A lone aspartate, carried on a helix, marked one side of the site examined on a bacterial YcfA-like protein, with strands and a short loop making up much of the rest. The binder was a 124-residue nanobody, and residues were numbered sequentially along each chain. All structures and changes in binding were computed, not measured.

Target sequence: MKSISGKKLCKIIEKLGWQLKRVTGSHHIYTKENKEAILVIPVHGNRDLPIGTLKQIMKDANLTENDL

Starting nanobody: EVQLVESGGGLVQPGGSLRLSCAASGFSLRDIPGIGWVRRAPGKGEELVARLLPRYGFTSYADSVKGRFTISADISKNTAYLQMNSLRVEDTAVYYCAKSDNPVSYRISTFDYWGQGTLVTVSS

Predicted starting complex, target first:
């Protein structure tokens, strides 16, 4: 599985209903109505996320590779 | 050596208030990704009612408690709090303090350390 940037991931999850609640430094914090998880996405321009970080965020956001 | 010790539970009438405390040891509340309050009513599952992400100053609440409960922390005392106002009978539960070391996930399943709980009973 190839990684993507935090910037691209933010756009993907926003289309799926996640709302940006706070930006602290490079970290973008999202919540979604009726979802327990809070997503904290590091955004460093177009730089790809570490693959482990991406996988954990995908698990919490209930995303698959098809959503990327 | 990580410990979370809850206190402040008790019996209160509907409409009343309580403040729960969670004294932490073995780590600093400033340094962890997340701390939260989970409640368990008799015969029911667990509900994550409040979360604090100390690094970001971010808080989040279950819809069932929004506007009534406030999570906070006093870093100098290494203690988290849950201020519970306008209590209802449905708030009756054992309340657990829990922390997560996971920097990107704040679900009940990712909480790695739990206190022993403090009982809150809301009754006439």
């Amino acid at each position: 599985m190839k990684s993507i940037s935090g910037k691209k991931l933010c756009k993907i999850i926003e289309k799926l209903g996640w709302q940006l609640k706070r930006v602290t430094g490079s970290h973008h914090i999202y919540t979604k109505e009726n979802k327990e998880a809070i997503l904290v996405i590091p955004v460093h321009g177009n730089r790809d996320l570490p693959i482990g970080t991406l996988k954990q965020i995908m698990k919490d956001a209930n995303l698959t590779e098809n959503d990327l | 050596e990580v410990q979370l010790v809850e206190s402040g539970g008790g019996l209160v009438q509907p409409g009343g208030s309580l403040r729960l405390s969670c004294a932490a040891s073995g780590f600093s509340l400033r340094d962890i990704p997340g701390i939260g309050w989970v409640r368990r009513a008799p015969g029911k599952g667990e509900e994550l009612v409040a979360r604090l992400l100390p690094r970001y100053g971010f808080t989040s609440y279950a819809d069932s408690v929004k506007g009534r409960f406030t999570i906070s922390a006093d870093i100098s005392k290494n203690t988290a709090y849950l201020q519970m106002n306008s209590l209802r009978v449905e708030d009756t539960a054992v309340y657990y303090c829990a922390k997560s070391d996971n920097p990107v996930s704040y679900r009940i399943s990712t909480f790695d350390y739990w206190g022993q709980g403090t009982l809150v009973t809301v009754s006439s």

Introducing R107K into CDR3 gave a large improvement in predicted binding. The starting design could not be placed reliably on the target, whereas the variant settled with Lys107 against target Glu36, Ala37 and Asp60. Both side chains are positive, so the slimmer tip of lysine may simply have fitted better between the two acidic residues. This variant became the parent, the best design so far and the basis for the next substitution.

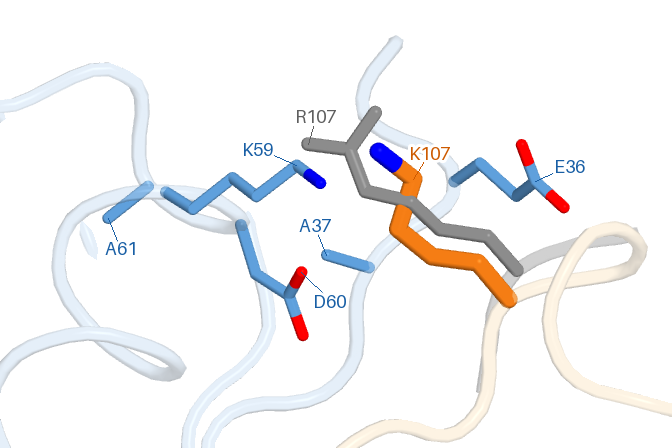
R107K near target Glu36, Ala37 and Asp60, with the old side chain in gray, the new one in orange and target residues in blue. Each close-up shows one of several predicted models, with close polar atoms joined by dashes; the text follows the consensus of the predictions, so the two can differ.

In this parent, Y56S in CDR2 sharply reduced predicted binding. Tyr56 had lain against target Thr24, His27, Ile29 and Val40 and made a backbone hydrogen bond to Arg22. With serine, no dependable pose emerged, probably because so small a side chain could not cover this patch of the target's strands.

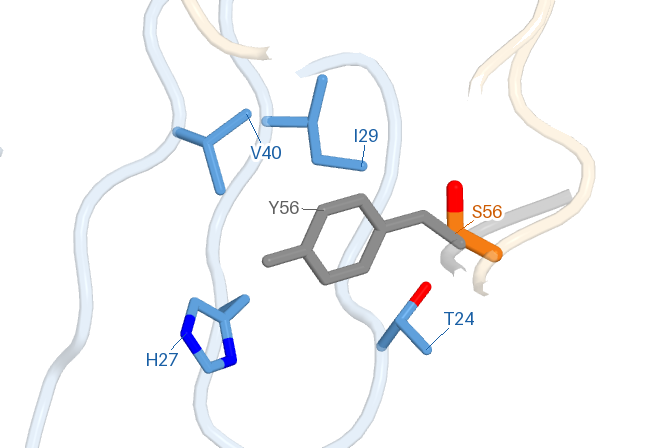
Y56S laid onto the parent's pose, with target Thr24, His27, Ile29 and Val40.

The double substitution F58D/N102T greatly weakened modelled binding. In CDR2, Phe58 had rested on target Lys21, Ile29, Thr31 and Ile38, while Asn102 in CDR3 only grazed target Gln56. The variant had no well-defined pose. Placing a charge against two isoleucines was a plausible cause, but the effects of the two substitutions were not separated.

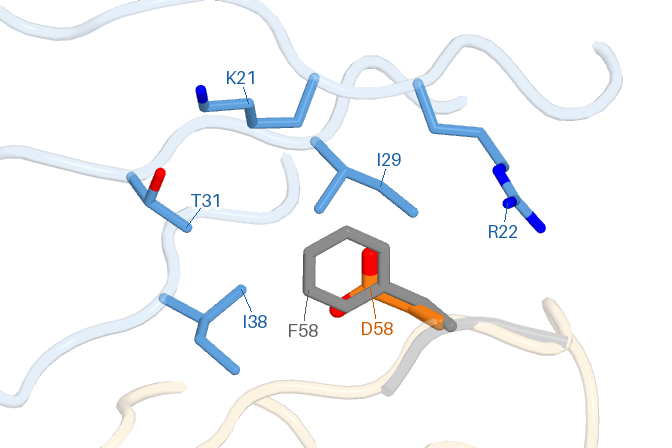
F58D laid onto the parent's pose, with target Lys21, Ile29, Thr31 and Ile38.

The model suggested that S105Y/I108H left affinity far lower than before. In the parent's CDR3, Ser105 touched target Gln56 and hydrogen-bonded to Asp60, and the Ile108 backbone bonded to target Glu36. The variant could not be positioned with confidence, and either new ring might have disrupted the fit.

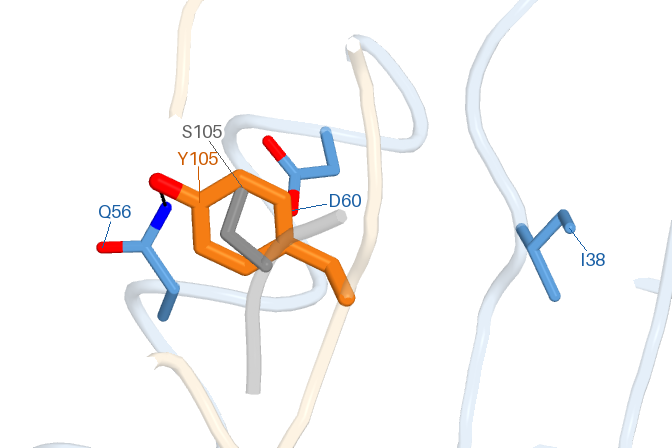
S105Y beside target Ile38, Gln56 and Asp60.

The S105H variant was predicted to bind much worse than the parent. It too lacked a reliable pose, so a change at position 105 was enough to unsettle the modelled complex. The space that serine occupied beside Gln56 and Asp60 of the target helix was probably too tight for a ring.

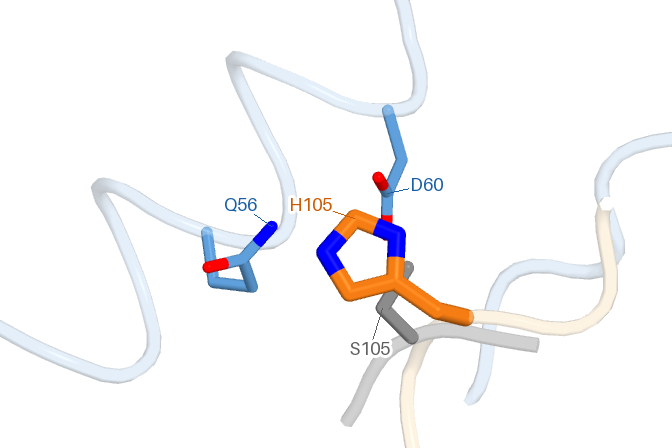
S105H beside target Gln56 and Asp60.

Introducing R51H into CDR2 produced a decline in predicted binding. Arg51 had hydrogen-bonded to the backbone of target Glu36 and leaned on Ile38. Histidine kept only the Ile38 contact, presumably lacking the reach for the bond. CDR3 contacts also shifted: Val104 gained a backbone bond with target Val40 and contact with Ile57, and Ser105 packed against target Asp60 instead of Gln56. These changes did not make up the loss, and the parent was retained.

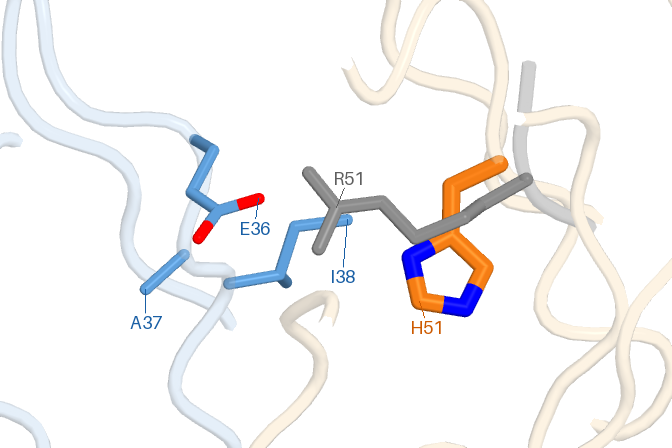
R51H beside target Glu36, Ala37 and Ile38.

In CDR3, Y106I strongly boosted predicted binding. Tyr106 had rested against target Ile38 and Val40, whereas Ile106 formed a backbone-to-backbone hydrogen bond with Ile38. Elsewhere, binder Val104 paired its backbone with that of target Val40, Lys107 gained a salt bridge to Asp60, and framework Leu48 met Glu36. Beta-branched residues such as isoleucine favor an extended backbone, which may have helped CDR3 line up along the target strand. The substitution was carried forward.

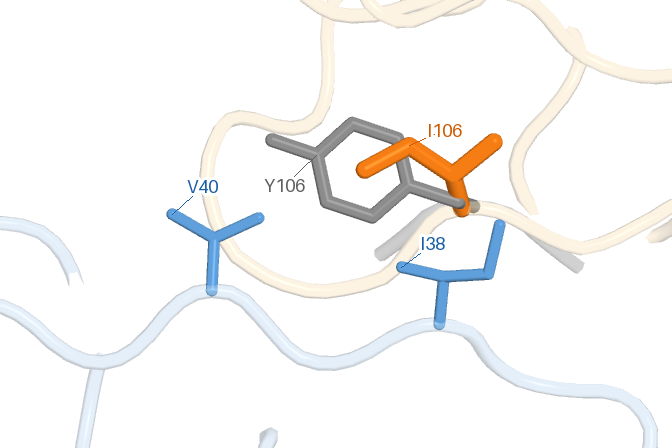
Y106I beside target Ile38 and Val40.

Modelling indicated that I106F left affinity far below that of the new parent. Phenylalanine lay against target Ile38 and Val40, as tyrosine had, and both the backbone bond to Ile38 and the contact of binder Leu48 with Glu36 disappeared. The two aromatic residues thus behaved alike, suggesting that a ring here packed at the expense of backbone pairing.

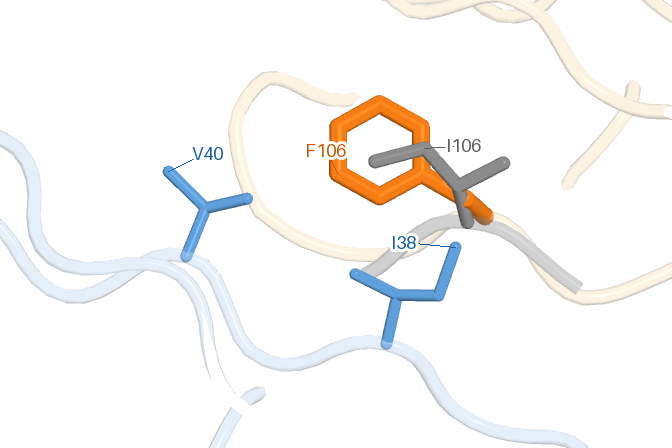
I106F beside target Ile38 and Val40.

The S105V/I108L variant was computed to bind the target better. Val105 gave up serine's hydrogen bond to target Asp60 but sat against both Gln56 and Asp60. Leu108 kept the backbone bond to target Glu36, although neither it nor binder Leu48 now packed against that residue. Compact valine may have suited a space too small for a ring, but the gain could not be assigned to either substitution alone. Both entered the parent.

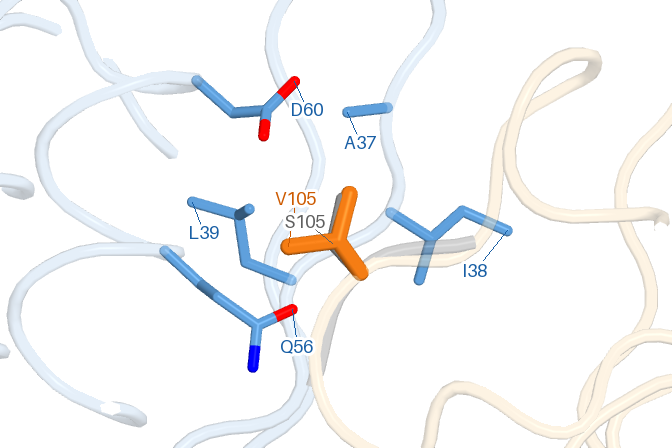
S105V among target Ile38, Leu39, Gln56 and Asp60.

Introducing G57K into CDR2 gave no appreciable shift in predicted binding. Gly57 had made a backbone hydrogen bond to target Arg22, which lysine only brushed. The contacts did not explain why losing this bond cost so little. Glycine was retained.

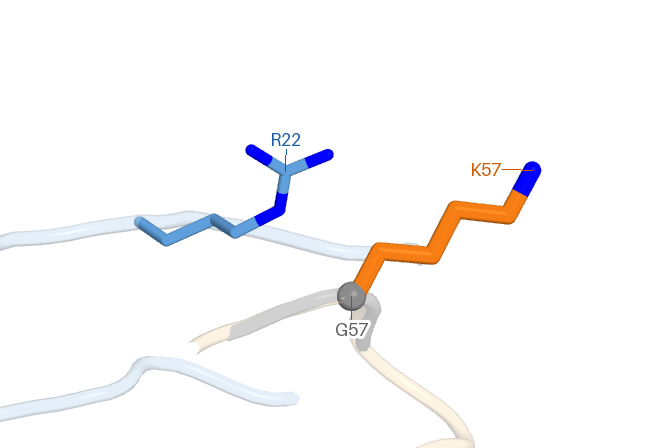
G57K beside target Arg22.

In the same parent, K107T reduced modelled binding. Threonine stayed against target Ala37 and hydrogen-bonded to Glu36, but lysine's salt bridge and packing with Asp60 were gone. New contacts, of binder Arg51 with Glu36 and Val105 with Leu39, did not compensate. This acidic part of the site appeared to prefer lysine's combination of reach and charge.

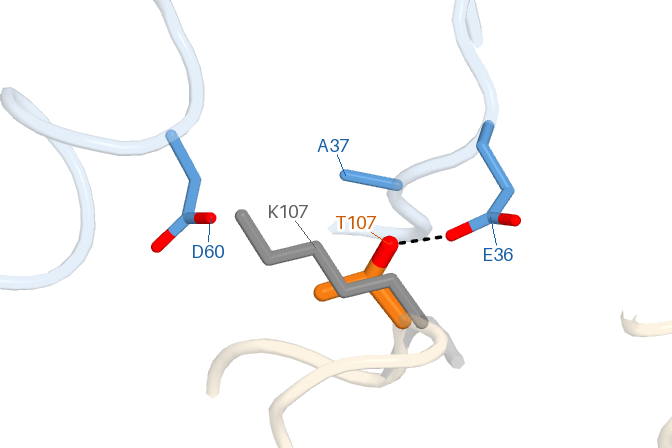
K107T beside target Glu36, Ala37 and Asp60.

The charge reversal R51E greatly weakened predicted binding. Glutamate made no lasting contact with the target, losing both the bond to the Glu36 backbone and the packing on Ile38. In CDR3, Asn102 lost a hydrogen bond to target Gln56, and Val104 and Val105 parted from Thr53 and Gln56, respectively. A carboxylate cannot donate the bond that arginine did, and repulsion from target Glu36 may explain why it fared worse than histidine.

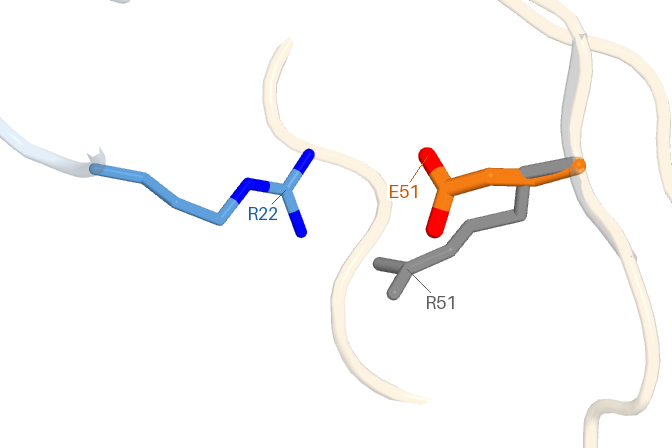
R51E with the parent laid onto the variant's pose, showing target Arg22.

The model suggested that K107N left affinity much lower than before. Asparagine still touched target Glu36 and Ala37 but replaced the salt bridge to Asp60 with a hydrogen bond. Binder Leu48 regained contact with Glu36, while Asn102 lost its bond to Gln56. As with threonine, a neutral polar group seemed a poor substitute for lysine, although the contacts did not clearly account for the steeper drop.

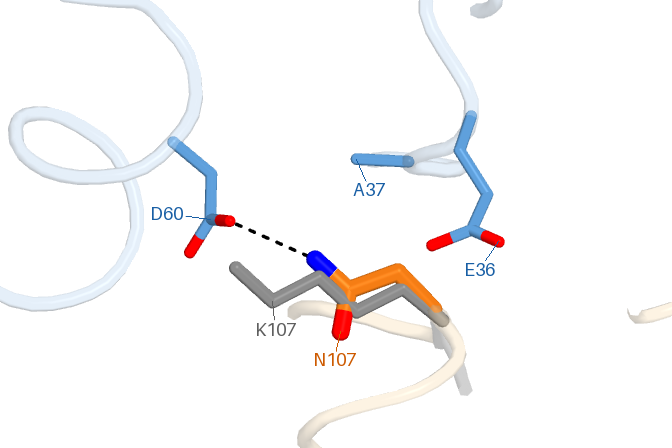
K107N beside target Glu36, Ala37 and Asp60.

The Y56F variant was predicted to bind about as well as the parent. Phenylalanine preserved the backbone bond to target Arg22 and the contacts with Thr24, His27, Ile29 and Val40. Taken with the serine variant, this implied that the ring mattered and its hydroxyl was dispensable. The parent kept tyrosine.

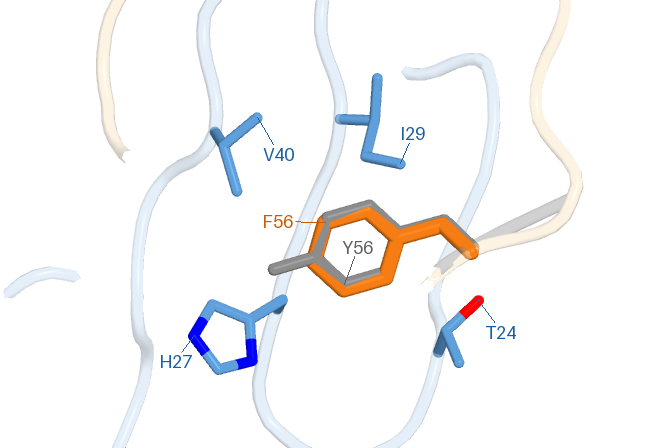
Y56F among target Thr24, His27, Ile29 and Val40.

Introducing F58Y brought essentially no change in computed binding. Tyrosine covered target Lys21, Ile29, Thr31 and Ile38 as phenylalanine did, missing only the current parent's contact with Arg22. Either ring apparently suited this surface, and phenylalanine stayed.

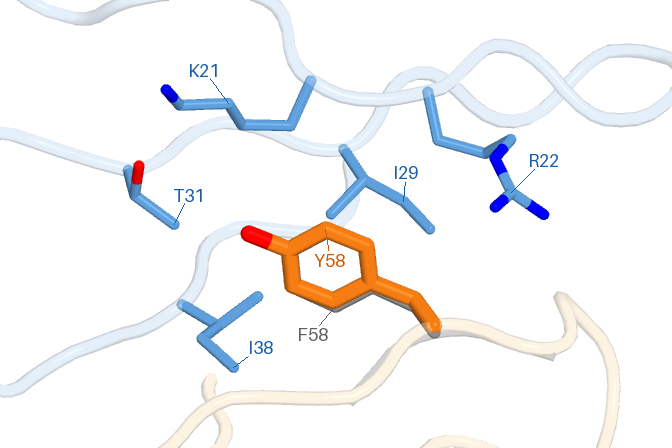
F58Y among target Lys21, Ile29, Thr31 and Ile38.

In this binder, R51Y/L108V sharply reduced predicted binding. Tyr51 touched target Ile38 but lacked arginine's bond to the Glu36 backbone. Val108 kept its own backbone bond to Glu36 and added packing there, and binder Val105 reached target Leu39. The lost bond echoed the other variants at position 51, although a contribution from L108V could not be excluded.

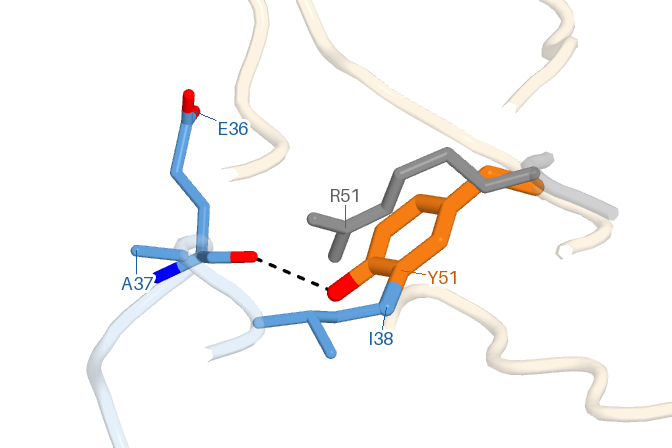
R51Y beside target Glu36, Ala37 and Ile38.

The best design overall carried S105V/Y106I/R107K/I108L. It had a confidently modelled interface and was predicted to bind far better than the starting nanobody.

Final nanobody: EVQLVESGGGLVQPGGSLRLSCAASGFSLRDIPGIGWVRRAPGKGEELVARLLPRYGFTSYADSVKGRFTISADISKNTAYLQMNSLRVEDTAVYYCAKSDNPVVIKLSTFDYWGQGTLVTVSS

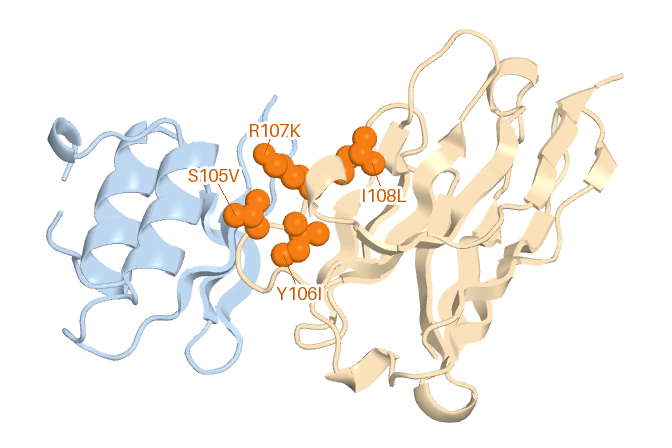
The final complex, with the target in pale blue, the binder in pale orange and side chains that differ from the start as orange spheres.

Overall, the predictions favored a binder whose CDR3 ran along the target's strand and loop, with the backbones of Val104, Ile106 and Leu108 bonded to target Val40, Ile38 and Glu36, respectively. Within that stretch they favored beta-branched isoleucine at 106, a compact residue at 105 against the helix (valine, tested together with Leu108), and lysine at 107 to pair with target Asp60. In CDR2, they favored phenylalanine or tyrosine at 56 and 58 to cover the surface around target Ile29, and arginine at 51 to reach the Glu36 backbone, while position 57 tolerated lysine. They argued against rings at 105 or 106, serine at 56, arginine or short neutral residues at 107, and replacement of Arg51, especially by an acid. Aspartate at 58 was also suspect, although it was tested only in a pair.